A cysteine, flanked by a leucine and a valine on the face of a helix, is the landmark of this binding site. Beside the helix lie strands bearing hydrophobic side chains and edged with acidic ones. The target is a predicted HicB-family nuclease of the RNase H fold from Candidatus Kentron sp. TC, possibly just one domain of it, and the binder is a nanobody. The complexes are computer models, and every binding outcome is predicted from them rather than measured.

Target: MNQFTVILEQDEDGAWVSGCPLIPGCISQGKTRTDAIANIRETIRLCLEVRAEREMASNIETLQLEIAA

Starting nanobody: QVQLQESGGGLVQAGGSLRLSCAASGNVRHILETGWYRQAPGKERELVASIHIAGYTNYADSVKGRFTISRDNAKNTVYLQMNSLKPEDTAVYYCAARDMFSRDFRNYRRKEYDYWGQGTQVTVSS

Modelled complex:
């Protein structure tokens, strides 16, 4: 899967916070909206690597299920 | 679980330099962000510098140009190089880290960290 939904929000200090809802804890920030987008892109890639490593290091199974709509 | 241990604090003359180290152990691959905070007597704890897993950094205005945060992933250690030290930099310096598995975006608050070190005293004399 090569597309991820990203949420962007400006906080009370004016900084941009970015996150990926499908990857809990995948959170970054930037001084500008453009920086926050660039930063979450790299953060998604890195967080997915860590999550894949955790899966391999444990007895966790994952499945992709298709749900009829 | 992540454990953080600071080192490198001490007494230094104004204009001098110190390098703080924050060694991480445990689930270090889970660290989303590491930061240095400081607290002087009677003052609120304040962010000094932070480094994110993606590599970007942030600095308090009061230390820009004098302090540099860096990360050595092979040693699981984050450094704070403090140059041109001033008496106003006197404080207990804390290392703190955010775990990518402990929170999601809806509960994220930039000032909340999951792990804290015990602190190391930095004293800058006139």
């Amino acid at each position: 899967m090569n597309q991820f939904t990203v949420i962007l929000e400006q906080d009370e200090d004016g900084a941009w916070v970015s996150g990926c809802p499908l990857i809990p804890g995948c959170i970054s920030q930037g001084k500008t909206r453009t920086d926050a987008i660039a930063n979450i892109r790299e953060t998604i890639r890195l967080c997915l690597e860590v999550r894949a490593e955790r899966e391999m290091a444990s007895n966790i199974e994952t499945l992709q299920l298709e749900i009829a709509a | 679980q992540v454990q953080l241990q600071e080192s490198g604090g001490g007494l230094v003359q104004a204009g001098g330099s110190l390098r703080l180290s924050c060694a991480a152990s445990g689930n270090v691959r889970h660290i989303l962000e590491t930061g240095w905070y400081r607290q002087a007597p009677g003052k609120e704890r304040e962010l000094v510098a932070s480094i994110h897993i993606a590599g970007y950094t942030n600095y308090a205005d009061s230390v820009k140009g004098r302090f540099t945060i860096s990360r050595d992933n092979a040693k699981n250690t984050v450094y704070l190089q403090m140059n041109s030290l001033k008496p106003e930099d006197t404080a207990v310096y804390y290392c703190a880290a955010r775990d990518m598995f402990s929170r999601d975006f809806r509960n994220y608050r930039r000032k909340e960290y999951d792990y804290w070190g015990q602190g190391t005293q930095v004293t800058v004399s006139s």

Numbering is sequential along each chain, with no antibody scheme. Substitutions are always in the nanobody, and each variant is compared with its parent, the best design so far. Initially, CDR2 lies against the target's I27 to Q29 and the helical stretch from N39 to L46, while CDR3 reaches both the helix around C47 and the strands around V17.

The first variant combines L32→D, A54→H and R103→T, for a large predicted loss. In the parent, L32 of CDR1 rests on the target's I27, A54 of CDR2 meets its E42, and R103 of CDR3 forms a backbone hydrogen bond with its G25. The variant cannot be placed reliably. Putting a carboxylate against isoleucine is one plausible cost.

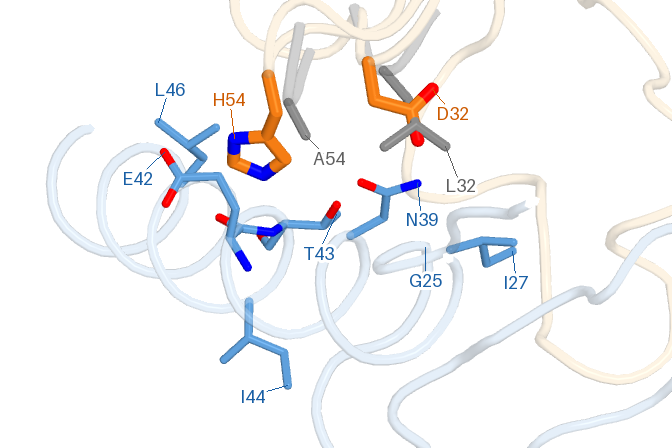
A54→H and L32→D on the parent's pose near target I27 and E42, with old side chains gray, new ones orange and target residues blue. In every panel, a dashed line is a polar contact in that particular model; only those that persist from model to model count as bonds in the text.

With F101→L, D104→S and F105→W, all in CDR3, the nanobody is predicted to bind more weakly. F101 spans the target's V50, R51 and R54, whereas leucine keeps only R51. F105 covers the target's I7 and V17 to G19, but tryptophan merely grazes P21, suggesting that the larger ring does not fit. Serine gives up the faint contacts of D104.

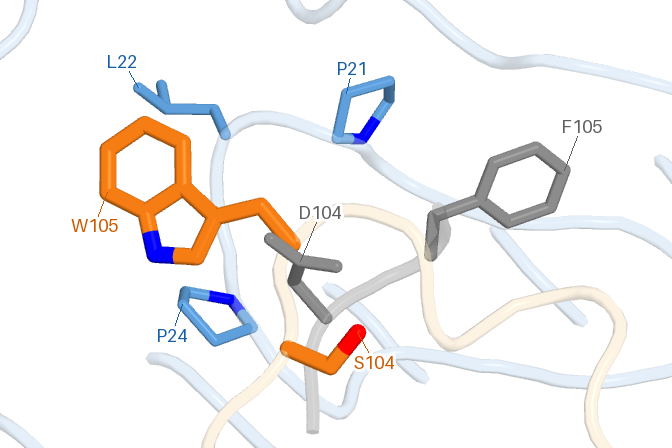
F105→W and D104→S near target P21 and P24, with the parent overlaid on the new pose.

The combination of F101→W, D104→N and F105→A ranks far worse, and its pose is uncertain. Alanine cannot cover the strand surface that F105 occupies, and tryptophan may be awkward against the target's helix.

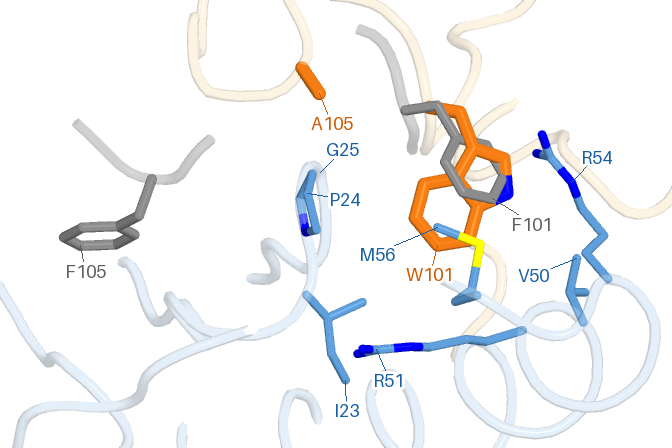
F101→W and F105→A with target P24, G25, V50, R51 and R54.

L32→Y, I53→L and R110→Y together are computed to be strongly unfavorable. Tyrosine cannot reproduce the salt bridges from R110 to the target's D11 and D13. The other substitutions reshape hydrophobic contacts with its I27 and L46, and without a dependable pose these effects cannot be separated.

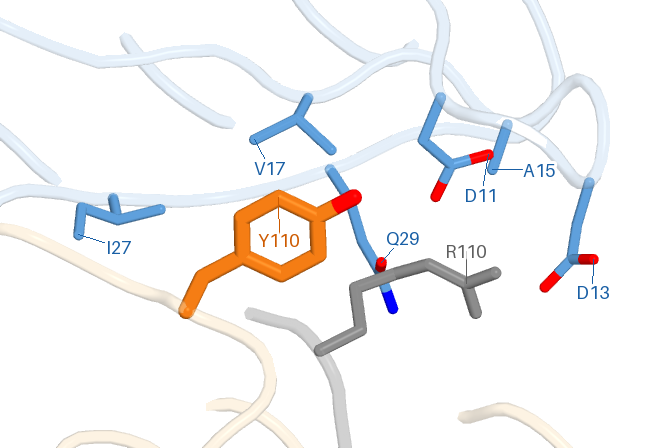
R110→Y on the parent's pose, near target D11 and D13.

A large predicted loss follows R29→K, Y56→T and R103→W. Lysine keeps the charge that pairs R29 with the target's E53, though with shorter reach. Threonine removes a ring that lies on the target's S28, Q29 and N39 and hydrogen-bonds to the Q29 backbone. No trustworthy complex emerges to show which change matters.

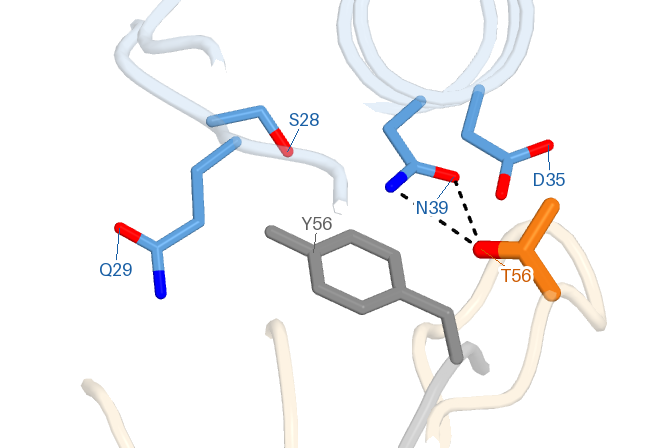
Y56→T beside target S28, Q29 and N39.

Pairing Y56→L with R110→L is predicted to weaken binding greatly, again leaving the placement unresolved. Leucine offers neither the tyrosine's hydrogen bond to the target's Q29 nor the arginine's charge for its D11 and D13, so it may suit these polar surroundings poorly.

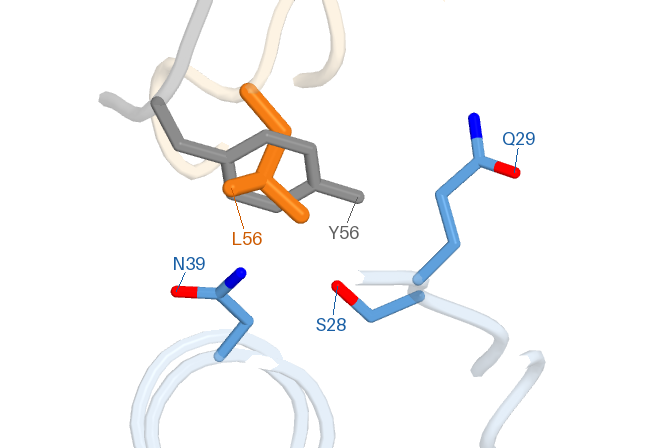
Y56→L with target S28, Q29 and N39.

The variant with Y56→P, R103→T and R109→M ranks better. Proline retains only the contact with the target's N39, but the nanobody's Y108 now hydrogen-bonds to Q29. Threonine preserves the bond to the target's G25, which needs only backbone atoms. Where R109 has no stable partner, methionine lies across the target's V17, E9 and D11, and this added packing may outweigh the lost ring. All three substitutions pass into the new parent.

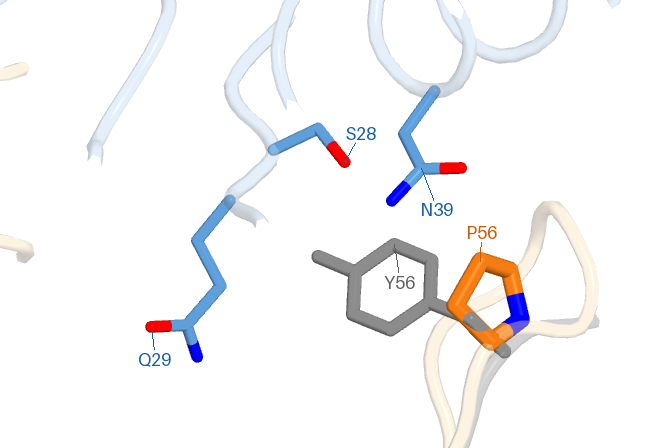
Y56→P next to target S28, Q29 and N39.

A54→Y with Y108→I is computed to be highly unfavorable, and the binding mode becomes unclear. Y108, in CDR3, lies on the target's V17 and I27 while bonding to Q29, a dual role that isoleucine cannot fill. Tyrosine at 54 might also crowd the helix near the target's E42.

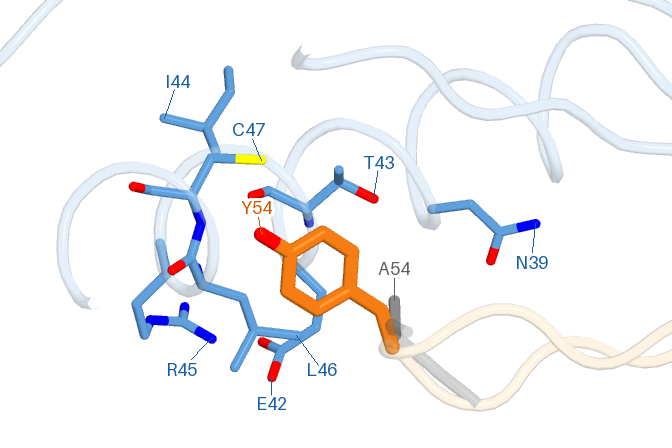
A54→Y on the parent's pose, near target N39, E42 and L46.

Adding I53→M along with the reversions P56→Y and M109→R leaves the ranking about level. Methionine extends from the target's L46 to T43 and C47, and tyrosine recovers its old contacts. Arginine touches the target's D11 and V17 but not E9, and the nanobody's K111 loses a salt bridge to D13. Gains and losses may cancel, and the parent stays.

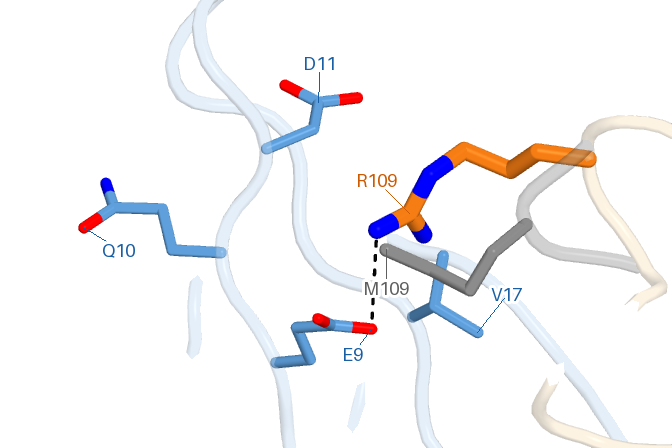
M109→R with target E9, D11 and V17.

R29→N and A54→I make essentially no predicted difference and are not kept. Asparagine gives up the salt bridge to the target's E53. Isoleucine adds its N39 to the E42 contact, while the nanobody's P56 loses touch with N39. Evidently position 54 has some room, and the CDR1 salt bridge can be spared in this combination.

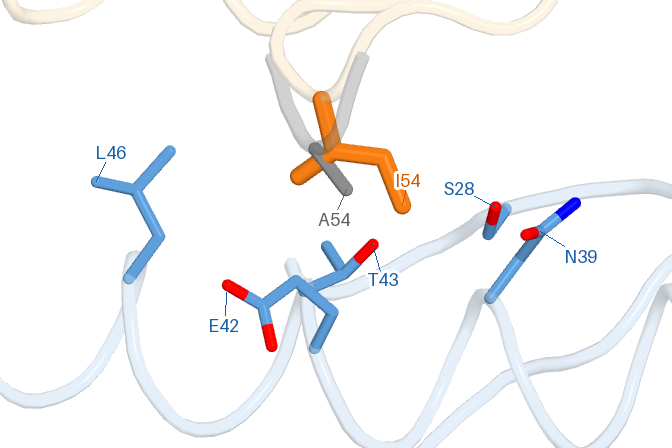
A54→I among target N39, E42, T43 and L46.

With F101→R and Y108→Q, the predicted loss is large and the model settles on no credible pose. Arginine would bring positive charge next to the target's R51 and R54. Glutamine can hydrogen-bond, but has no ring to lay over the target's V17 and I27.

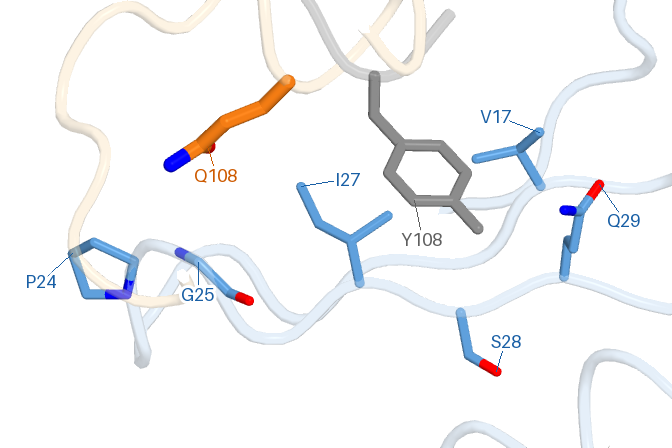
Y108→Q on the parent's pose, near target V17, I27 and Q29.

T103→S plus Y108→L ranks much worse, with no reliable placement. Serine should still allow the backbone bond to the target's G25, so suspicion falls on the leucine. Hydrophobicity without the tyrosine's flat shape and its bond to the target's Q29 is probably insufficient.

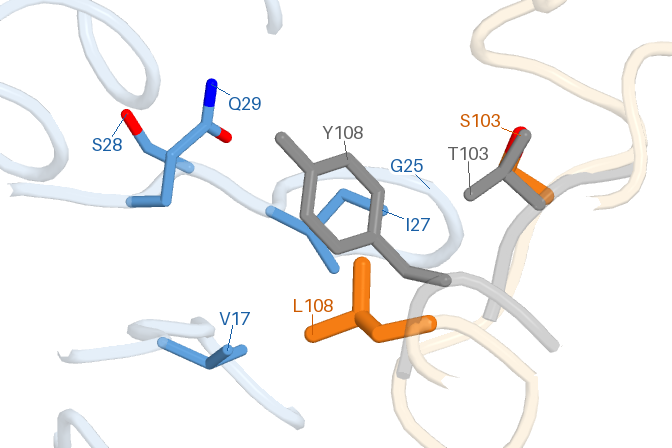
Y108→L and T103→S with target G25, I27 and Q29.

The set D104→V, F105→V and Y108→S is predicted to bind far more weakly. D104 only brushes the target's I27, but the other substitutions strip away the rings covering its strands from I7 to Q29. The small replacements probably leave that surface bare, and the pose is no longer well defined.

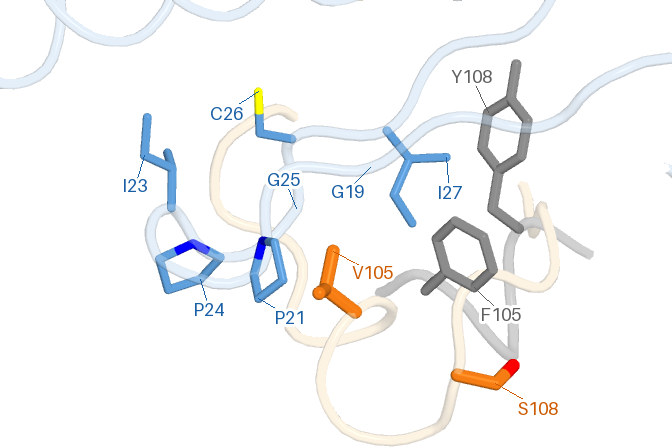
F105→V and Y108→S near target G19, P24 and I27.

I53→M returns alongside D104→T, and the result is a predicted gain. Methionine sits on the target's L46 as isoleucine does, and threonine, like aspartate, just skims I27. Elsewhere, the nanobody's M100 picks up the target's R51. A flexible side chain on the helix or the removal of charge near I27 could help, but neither is isolated. Both substitutions are carried forward.

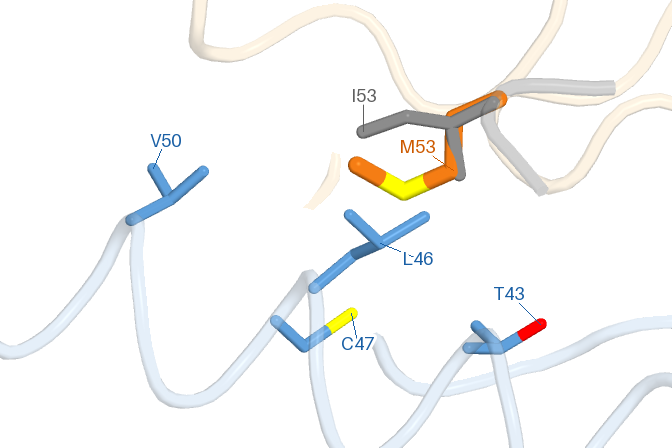
I53→M beside target T43, L46 and C47.

H52→Y, F105→H and M109→K are computed to be very unfavorable together, and yield no convincing complex. H52, in CDR2, hydrogen-bonds to the target's I27 backbone and nestles against S28 and T43, where tyrosine may be too long. Histidine and lysine both bring more polar groups toward the target's V17.

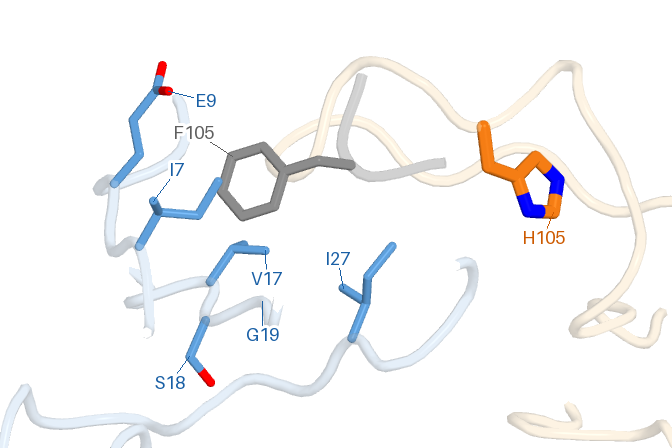
F105→H on the parent's pose, near target I7, V17 and G19.

The nanobody ranks far worse with F101→L, F105→L and R106→S. Leucine at 101 holds only the target's R54, and leucine at 105 only its V17, suggesting that these broad surfaces need flat rings. Serine forfeits the salt bridge from R106 to the target's E9, and the nanobody's K111 loses its bridge to D11.

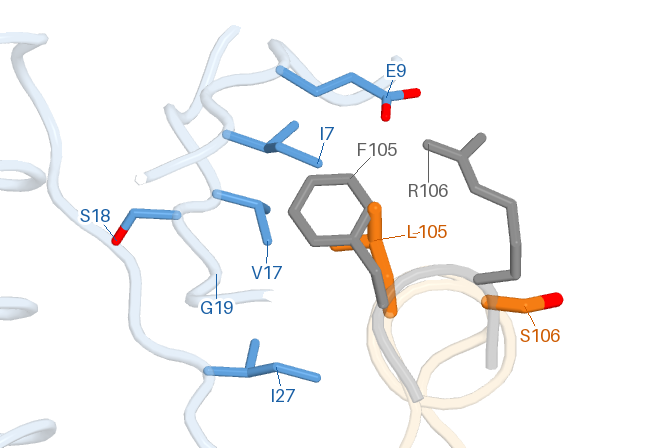
F105→L and R106→S with target I7, E9 and V17.

With E33→Q in CDR1 and R98→I in CDR3, the nanobody is predicted to bind more tightly, and this variant becomes the parent. The contacts do not explain why. Position 33 grazes the target's Q29 before and after, neither residue at 98 engages the target steadily, and the nanobody's M100 actually loses its contact with R51.

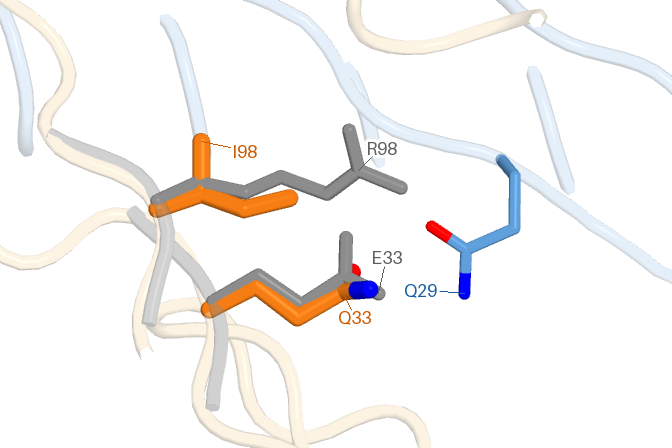
E33→Q and R98→I, shown with target Q29.

R29→K, Y108→D and K111→S bring a large predicted loss and an uncertain pose. Lysine may still pair with the target's E53. Aspartate, however, puts negative charge against its V17 and I27, and serine removes the salt bridge to D11, both likely penalties on this acid-edged surface.

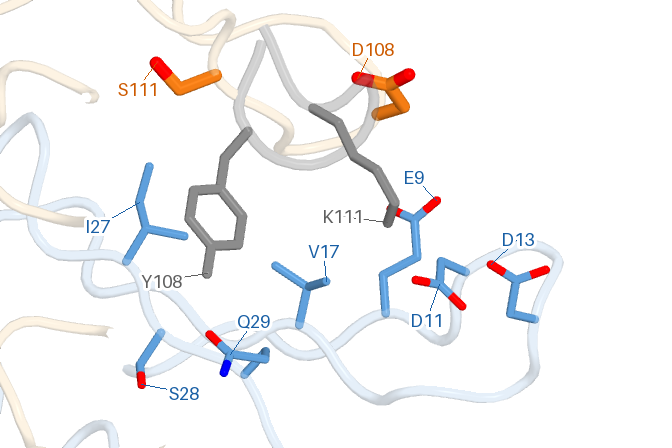
Y108→D and K111→S on the parent's pose, near target D11, V17 and I27.

Combining R29→Q, H52→L and F101→M is computed to be unfavorable. Glutamine loses the salt bridge to the target's E53. Leucine touches its Q29 but cannot make the histidine's bond to the I27 backbone, and methionine keeps only R51 on the helix. A renewed contact between the nanobody's L32 and the target's I27 apparently does not compensate.

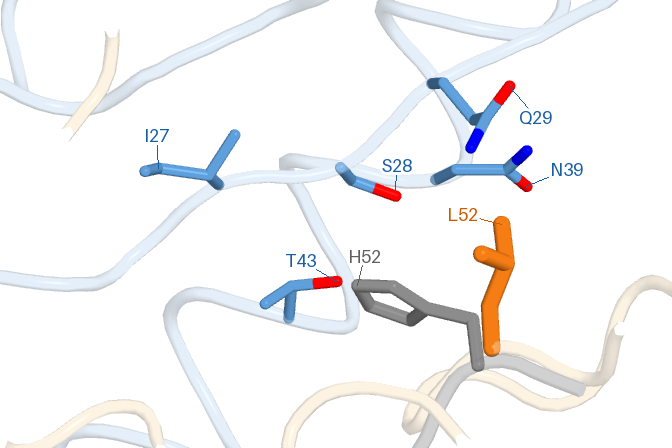
H52→L among target I27, S28, Q29 and T43.

The best design overall carries E33→Q, I53→M, Y56→P, R98→I, R103→T, D104→T and R109→M. It ranks far better than the starting nanobody, and its interface is modeled with confidence.

Final nanobody: QVQLQESGGGLVQAGGSLRLSCAASGNVRHILQTGWYRQAPGKERELVASIHMAGPTNYADSVKGRFTISRDNAKNTVYLQMNSLKPEDTAVYYCAAIDMFSTTFRNYMRKEYDYWGQGTQVTVSS

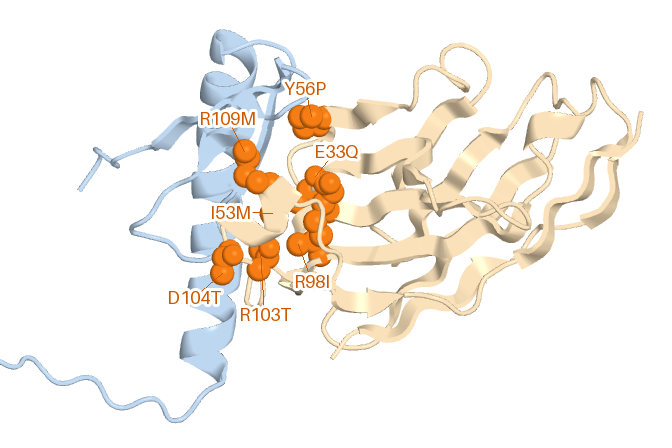
The whole final complex, with the target pale blue, the nanobody pale orange and side chains that differ from the start as orange spheres.

The predictions favor a binder built around the aromatic residues of CDR3: F101 on the target's V50, R51 and R54, F105 on its I7 and V17 to G19, and Y108 over its V17 and I27 with a hydrogen bond to Q29. Every variant replacing one of these ranks worse, although each carries other substitutions too. The same holds for H52, which bonds to the target's I27 backbone.

Around this core, the models favor flexible hydrophobic side chains, with M53 and M100 on the target's helix at L46, C47 and V50, and M109 against its V17. Positive charge suits the acidic edge, where the nanobody's R106 and K111 meet E9 and D11. Its positions 29, 54 and 56 accept some alternatives, and position 103 bonds through its backbone with either arginine or threonine. The predictions argue against shrinking or enlarging the central rings, placing charge on the hydrophobic strand surface, and stripping basic residues from the part of CDR3 that faces the target's acidic edge.